# Designing a minibinder against an HNH endonuclease

The target is an HNH endonuclease from Bacillota.

Target sequence: MKPHTTKRNKNFYITDGDITYLMLKNHRFAIVNTADVELIKAYTWCIEGTGYVMSRTMGNAVKLHRIIMSANKDEFVDHIDGDPLNNVRNNLRICRKQQNEFNQKIRCDNTSGYKGVSLIKKTGKYRAYINKDGKRIELGVYPNAELAAKVYNQKARELFGEYARINSIGRD

Starting binder: MSLFEKILEEIEKNKEKFSSKIDFLEYVRKFFDFFDSDDELSEDEKWALMKALMKAAVKLFFTGHGFIVDEN

In silico complex, binder last:
Amino acid sequence: MKPHTTKRNKNFYITDGDITYLMLKNHRFAIVNTADVELIKAYTWCIEGTGYVMSRTMGNAVKLHRIIMSANKDEFVDHIDGDPLNNVRNNLRICRKQQNEFNQKIRCDNTSGYKGVSLIKKTGKYRAYINKDGKRIELGVYPNAELAAKVYNQKARELFGEYARINSIGRD
Amino acid sequence: MSLFEKILEEIEKNKEKFSSKIDFLEYVRKFFDFFDSDDELSEDEKWALMKALMKAAVKLFFTGHGFIVDEN
Repeated sequence: MKPHTTKRNKNFYITDGDITYLMLKNHRFAIVNTADVELIKAYTWCIEGTGYVMSRTMGNAVKLHRIIMSANKDEFVDHIDGDPLNNVRNNLRICRKQQNEFNQKIRCDNTSGYKGVSLIKKTGKYRAYINKDGKRIELGVYPNAELAAKVYNQKARELFGEYARINSIGRD
Repeated sequence: MSLFEKILEEIEKNKEKFSSKIDFLEYVRKFFDFFDSDDELSEDEKWALMKALMKAAVKLFFTGHGFIVDEN
């Protein structure tokens, strides 16, 4: 009888520029940004029954798209094209419920690939913001998404401490 | 000609049928069954052959500079 932990259950990474293909079992591949590989390679990834990419390496079940986006418990991460194997940041967005007097609504960020960062389509610039106690705090407007994400990270650390869930900003 | 070389020749013959890198990679991975079914190979030998096949196949299809294949 073969060992329970065969090496074909490990992940294999194929990098081609800013896209990396992540080999899962049963002939499937997930897609991530190359900049995110260092963040995720500590885990062993598989597909769960609902089609999401998941790991239990750290004990508790975690989902790949949530780790990439640094989602907290009141946020969910949506795959824009509906493909749970496509985990590039341009295909991911943070969504949360927003209540008013009459109804509960889902509000999703404009895509930027970073938590607390939205594209201002009119100018091509990026707005940084952070939510605290149900209020949105504006952090300014910046010429690129990575700079806005760094501003978010700094403010998150100030508000929520050293262990704040912050953006992973890639080495490229 | 070895089984490895026969598989790689078949992949090279068919590579032009693919326009998508992901579809090509999934095609190549299906050949792993030939190594996995060989009871004379250790698990380490199977993995080494699978890695070698994927590296060779990627070189056939991914023609850009700076391409790297890593394992976890």

The structures and binding effects described here, however plausible, are computed rather than measured.

## Step 1

Changing binder Lys55 to Met and Asp70 to Phe is predicted to favor binding. On the binder's strand, Asp70 only grazed target Phe12, whereas Phe70 lies against target Tyr13 and Val37 and pairs backbones with Tyr13. Met55, in helix 3, gains a faint contact with target Phe12. A better anchored strand may explain the gain, though neither change is isolated. Both enter the working design.

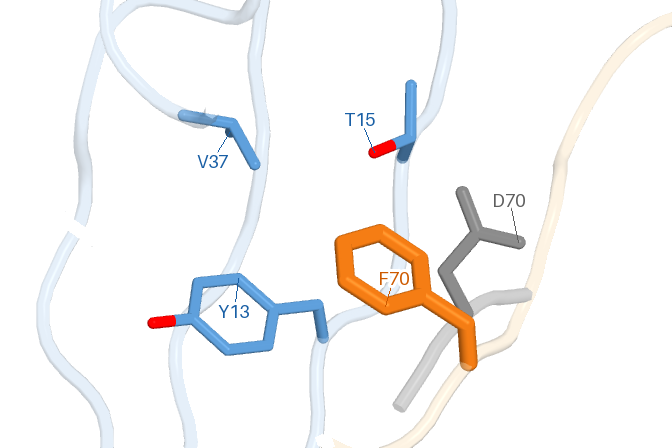
Asp70 to Phe, with the old side chain gray, the new one orange, and target Tyr13, Thr15 and Val37 blue. Dashes in these pictures mark polar contacts in a single prediction; some don't hold up in repeat predictions, and the text doesn't count them.

## Step 2

The variant with Arg29 to Gln and Val69 to Ile is compared with the working design, and its predicted binding is worse. In helix 2, Gln29 removes a positive charge close to target Arg28, which should help. However, Ile69 only skims target Phe12 and Ile14, where valine sat snugly, and this may outweigh the relief. Neither change is kept.

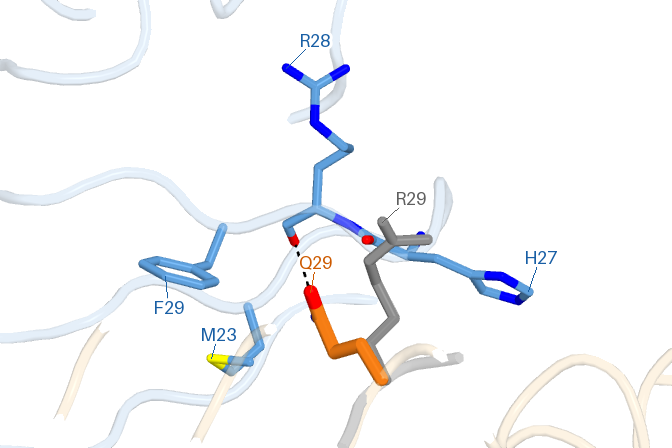
Arg29 to Gln, with target Met23, His27, Arg28 and Phe29.

## Step 3

Take Met54 to Leu with Phe62 to Ser: this variant is predicted to bind worse. In helix 3, Leu54 trades target Phe12 for Met23. The loop's Phe62 covered target Ile14, Asp16 and Tyr21, while serine just reaches Asp16. Lost nonpolar contact is a likely cost, and the pair is dropped.

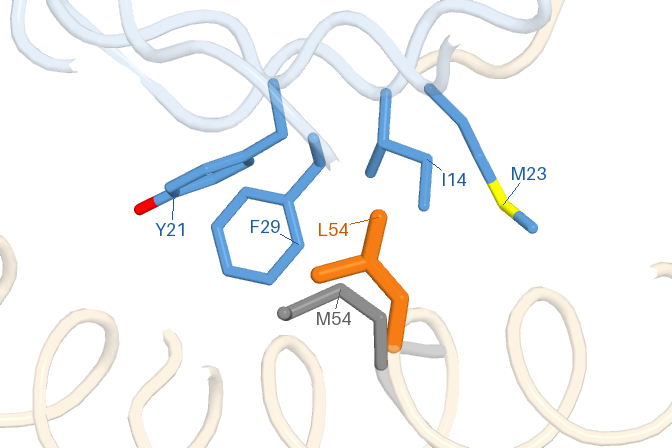
Met54 to Leu, with the old binder laid onto the new pose, by target Ile14, Tyr21, Met23 and Phe29.

## Step 4

After Leu25 to Ser, Glu26 to Lys and Ile68 to Ser, predicted binding improves. The pose shifts, and position 26 in helix 2 exchanges a salt bridge with target Arg28 for bridges with target Asp81 and Asp83, an acidic patch that plausibly suits lysine. The smaller Ser25 keeps target Tyr21 and Phe29 but loses Ile14, and Ser68 preserves the backbone bond to target Thr15. All three changes join the working design.

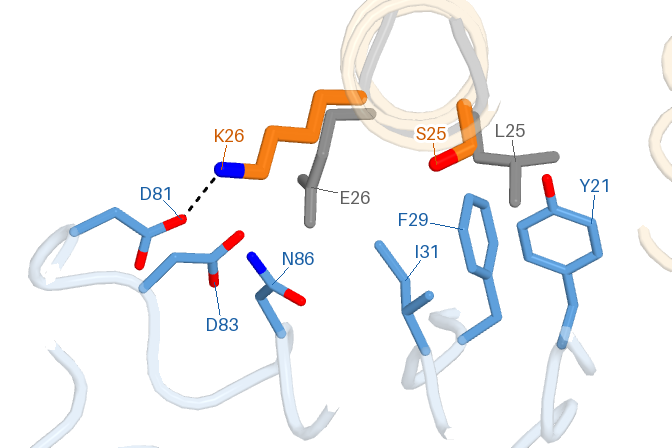
Leu25 to Ser and Glu26 to Lys, with the old binder laid onto the new pose, by target Tyr21, Phe29, Asp81 and Asp83.

## Step 5

Once Arg29 to Gln, Asp36 to Ser and Phe67 to Thr are made, the binder is expected to grip far more loosely. Helix 2 loses the salt bridges from Arg29 to target Asp83 and from Asp36 to target Arg28. On the strand, Thr67 swaps nonpolar contact with target Ile14 for a hydrogen bond to Asp16. Any of these could contribute, and none is kept.

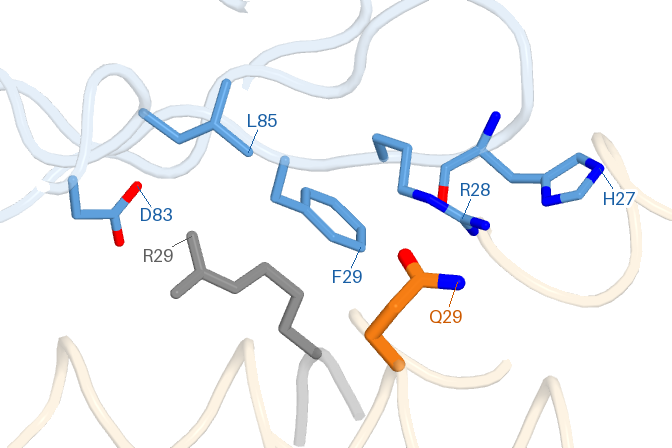
Arg29 to Gln, with target Arg28, Phe29, Asp83 and Leu85.

## Step 6

Changing Ser25 to Leu, His65 to Tyr and Glu71 to Lys strongly disfavors predicted binding. In the working design, Ser25 meets target Tyr21 and Phe29, His65 brushes target Gly17, and Glu71 rests on target Phe12. The variant cannot be placed reliably, so contacts do not explain the loss. It is set aside.

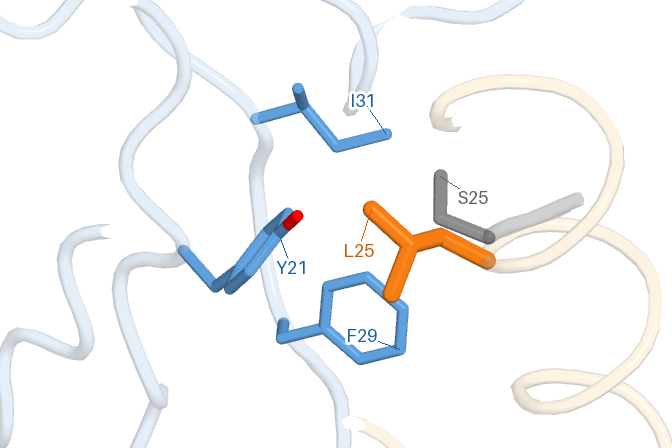
Ser25 to Leu, with target Tyr21, Phe29 and Ile31.

## Step 7

The variant with Arg29 to Gln, Met54 to Leu and Ser68 to Leu is weighed against the working design, and its computed binding is far worse. Met54 had nestled among target Ile14, Tyr21, Met23 and Phe29. Branched leucine may fit there less well, but without a trustworthy pose that is conjecture. The working design stands.

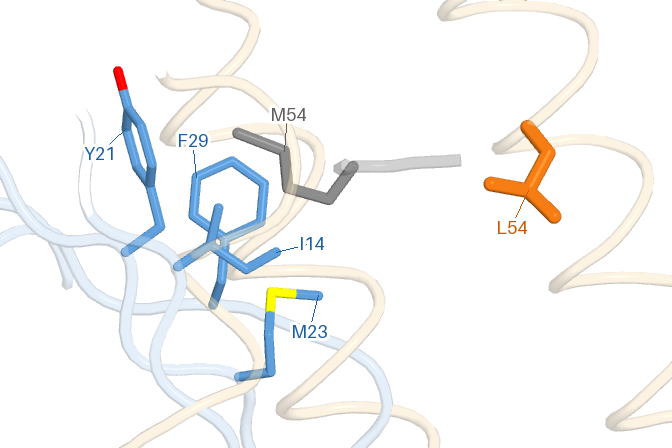
Met54 to Leu, with the variant laid onto the earlier pose, by target Ile14, Tyr21, Met23 and Phe29.

## Step 8

Consider Met54 to Leu with Phe67 to Thr: this variant is modelled to bind worse. Leu54 loses target Met23, and Thr67 only skirts target Ile14, where the ring had rested. Both thin the cover over the target's nonpolar face, a plausible cost, and both are discarded.

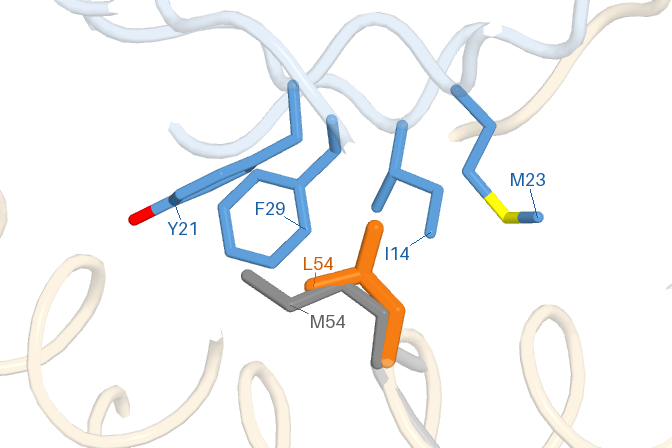
Met54 to Leu, with target Ile14, Tyr21, Met23 and Phe29.

## Step 9

After Arg29 to Gln, His65 to Pro and Val69 to Ile, predicted binding remains comparable. Gln29 gives up the bridge to target Asp83 but bonds to the backbone of target Phe29, perhaps compensating. Pro65 stays at the fringe, and Ile69 keeps target Phe12 while losing Ile14. Nothing is carried forward.

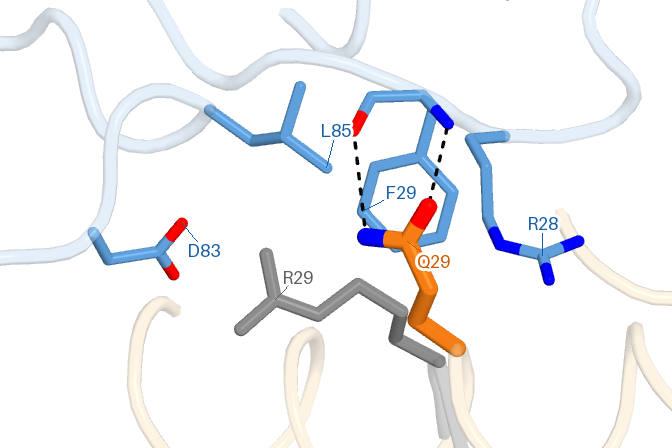
Arg29 to Gln, beside target Arg28, Phe29, Asp83 and Leu85.

## Step 10

With Lys26 to Arg and Phe32 to Glu, the binder is expected to hold the target far more loosely. Arg26 retains the bridges to the acidic patch. Phe32, in helix 2, had spanned target Met23, His27, Arg28 and Phe29, but glutamate reaches only Arg28. Its new salt bridge probably cannot repay the lost aromatic packing. Neither change stays.

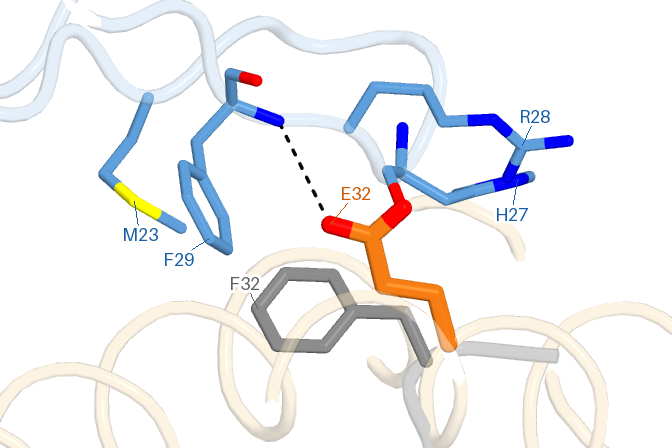
Phe32 to Glu, with target Met23, His27, Arg28 and Phe29.

## Step 11

Changing Ser25 to Met and Arg29 to Gln has a neutral predicted influence on binding. Met25 meets target Tyr21 and Phe29 as serine did, so its bulk finds no new partner. Gln29 again trades its salt bridge for a bond to the target's backbone. The working design is unchanged.

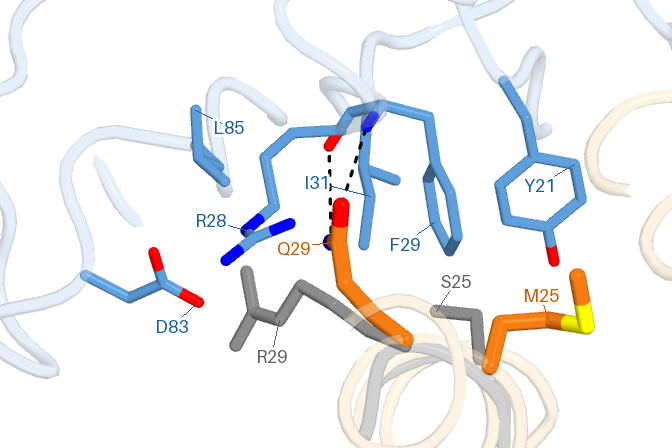
Arg29 to Gln and Ser25 to Met, with target Tyr21, Arg28, Phe29 and Asp83.

## Step 12

The variant with Met50 to Glu and Gly66 to Asp is set against the working design, and its predicted binding is far worse. Glu50, in helix 3, adds a hydrogen bond to target His27, while Asp66 loses the loop's backbone bond to target Gly17. Partly burying a charge, or placing one near target Asp16, may be costly. Both changes are dropped.

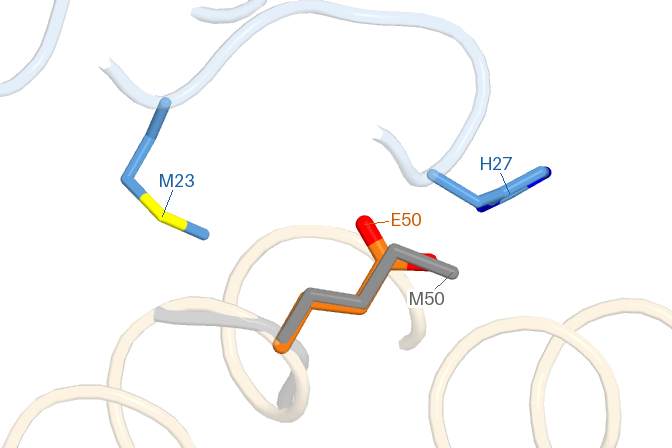
Met50 to Glu, with target Met23 and His27.

## Step 13

Now take Leu60 to Ile with Gly66 to Val: this variant is predicted to bind about the same. Position 60, in helix 3, makes no lasting target contact either way. Val66 loses the bond to target Gly17 and lightly meets Ile14 and Thr15, suggesting that the bond is dispensable. Neither change is adopted.

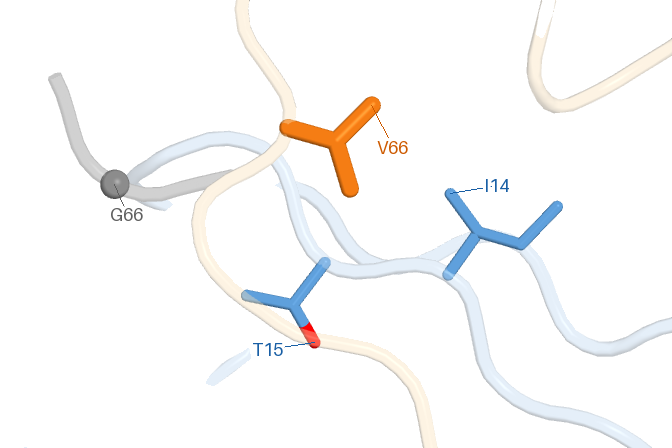
Gly66 to Val, with the old binder laid onto the new pose, by target Ile14 and Thr15.

## Step 14

After Ser68 to Gln, Phe70 to Tyr and Asn72 to Ala, computed binding remains comparable. Tyr70 adds a hydrogen bond to target Thr15, while Ala72 loses asparagine's side-chain bonds to the target's backbone. Backbone pairing with target Thr15, Tyr13 and Asn11 survives, which may explain the tolerance. The working design stands.

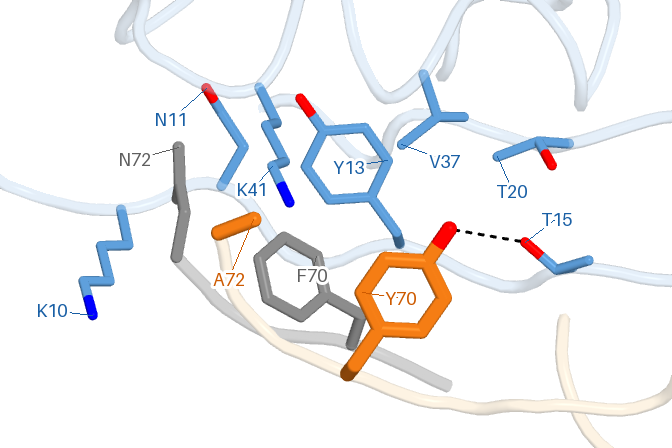
Asn72 to Ala and Phe70 to Tyr, with target Asn11, Tyr13, Thr15 and Lys41.

## Step 15

Once Glu43 to Ile, Val69 to Leu and Glu71 to Phe are made, the predicted grip is far looser. Isoleucine cannot reproduce the hydrogen bond from Glu43, in helix 3, to target His27, and the larger strand residues might crowd target Phe12. No dependable pose exists to check either idea, and the variant is discarded.

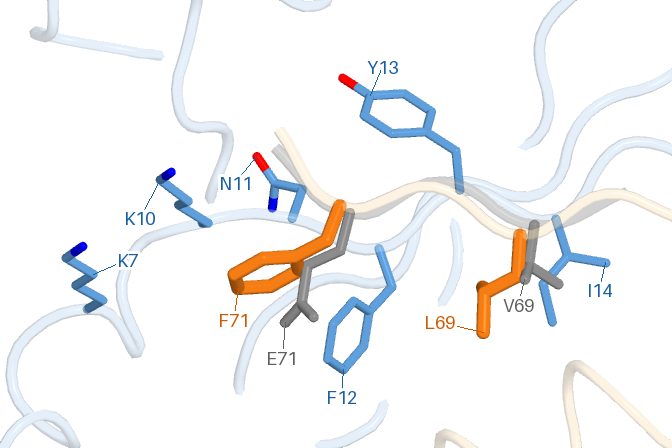
Glu71 to Phe and Val69 to Leu, with target Asn11, Phe12, Tyr13 and Ile14.

## Step 16

Changing Phe32 to Lys and Gly66 to Leu is predicted to disfavor binding strongly. Lysine replaces a well-seated ring with a positive charge near target Arg28, a plausible penalty. The variant's placement is uncertain, however, and Leu66 may contribute. Neither is kept.

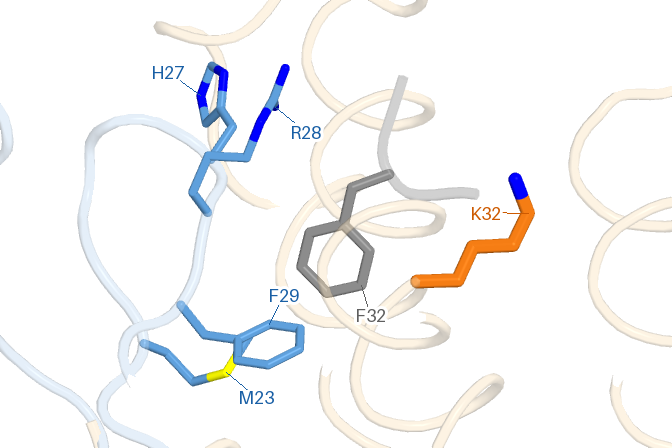
Phe32 to Lys, with the variant laid onto the earlier pose, by target Met23, His27, Arg28 and Phe29.

## Step 17

The variant with Met50 to Leu, Lys51 to Phe and Phe67 to Thr is compared with the working design, and its modelled binding is far worse. The original residues lean on target His27, Phe12 and Ile14, respectively. No credible pose emerges to show which change matters, and all are dropped.

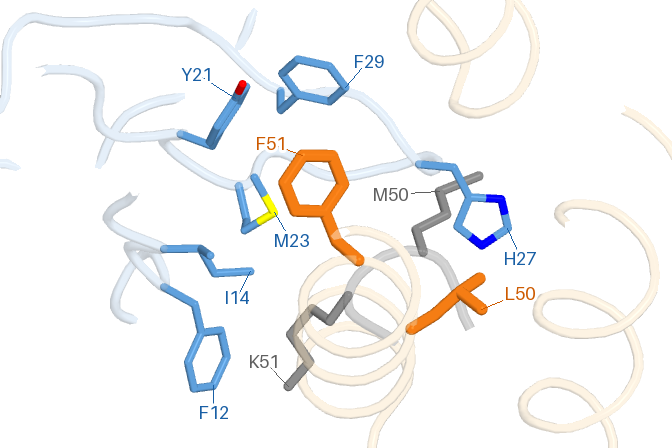
Lys51 to Phe and Met50 to Leu, with target Phe12, Met23 and His27.

## Step 18

Consider Phe32 to Ile, Asp36 to Glu and Gly66 to Pro: this variant is predicted to bind worse. Ile32 retains only target Phe29, and Glu36 loses the hydrogen bond to target His27 and the bridge to Arg28. Pro66 keeps its backbone bond, so the helix 2 changes seem the likelier cause. None is retained.

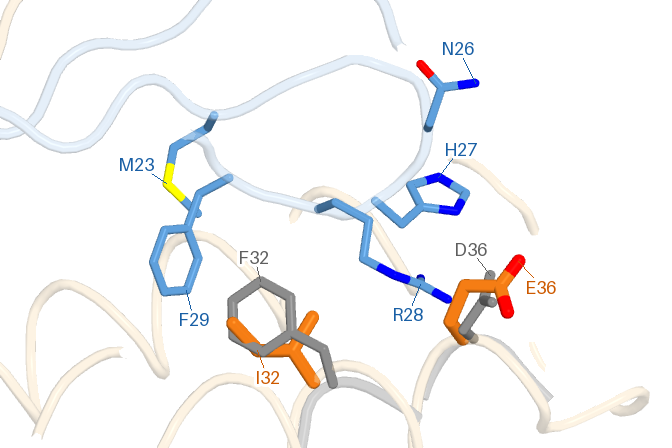
Phe32 to Ile and Asp36 to Glu, with target Met23, His27, Arg28 and Phe29.

## The final design

The best design comes from step 4 and carries Leu25 to Ser, Glu26 to Lys, Lys55 to Met, Ile68 to Ser and Asp70 to Phe. It is predicted to bind far better than the start, with a confidently modelled interface.

Final binder: MSLFEKILEEIEKNKEKFSSKIDFSKYVRKFFDFFDSDDELSEDEKWALMKALMMAAVKLFFTGHGFSVFEN

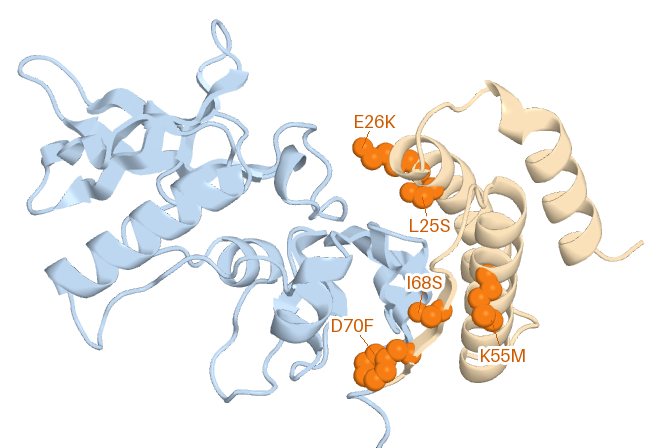
The final complex, with the target pale blue, the binder pale orange, and side chains that differ from the start as orange spheres.

## What this target wants

The predictions favor nonpolar cover over target Phe12, Ile14, Tyr21, Met23 and Phe29, supplied by binder residues including Phe32, Trp47, Met54, Phe67 and Val69. They also favor a strand that pairs with the target's backbone through binder positions 68, 70 and 72, with an aromatic ring at 70. Around this core, they favor a positive side chain at binder position 26 facing target Asp81 and Asp83, and aspartate at binder position 36 facing target His27 and Arg28.

Binder positions 25 and 29 tolerate some variation. The changes to avoid are replacing the rings at 32, 62 or 67, putting leucine at 54, and adding acids at 50 and 66 together. Each appears only in variants predicted to bind worse, though always alongside other changes, so their individual costs remain inferences.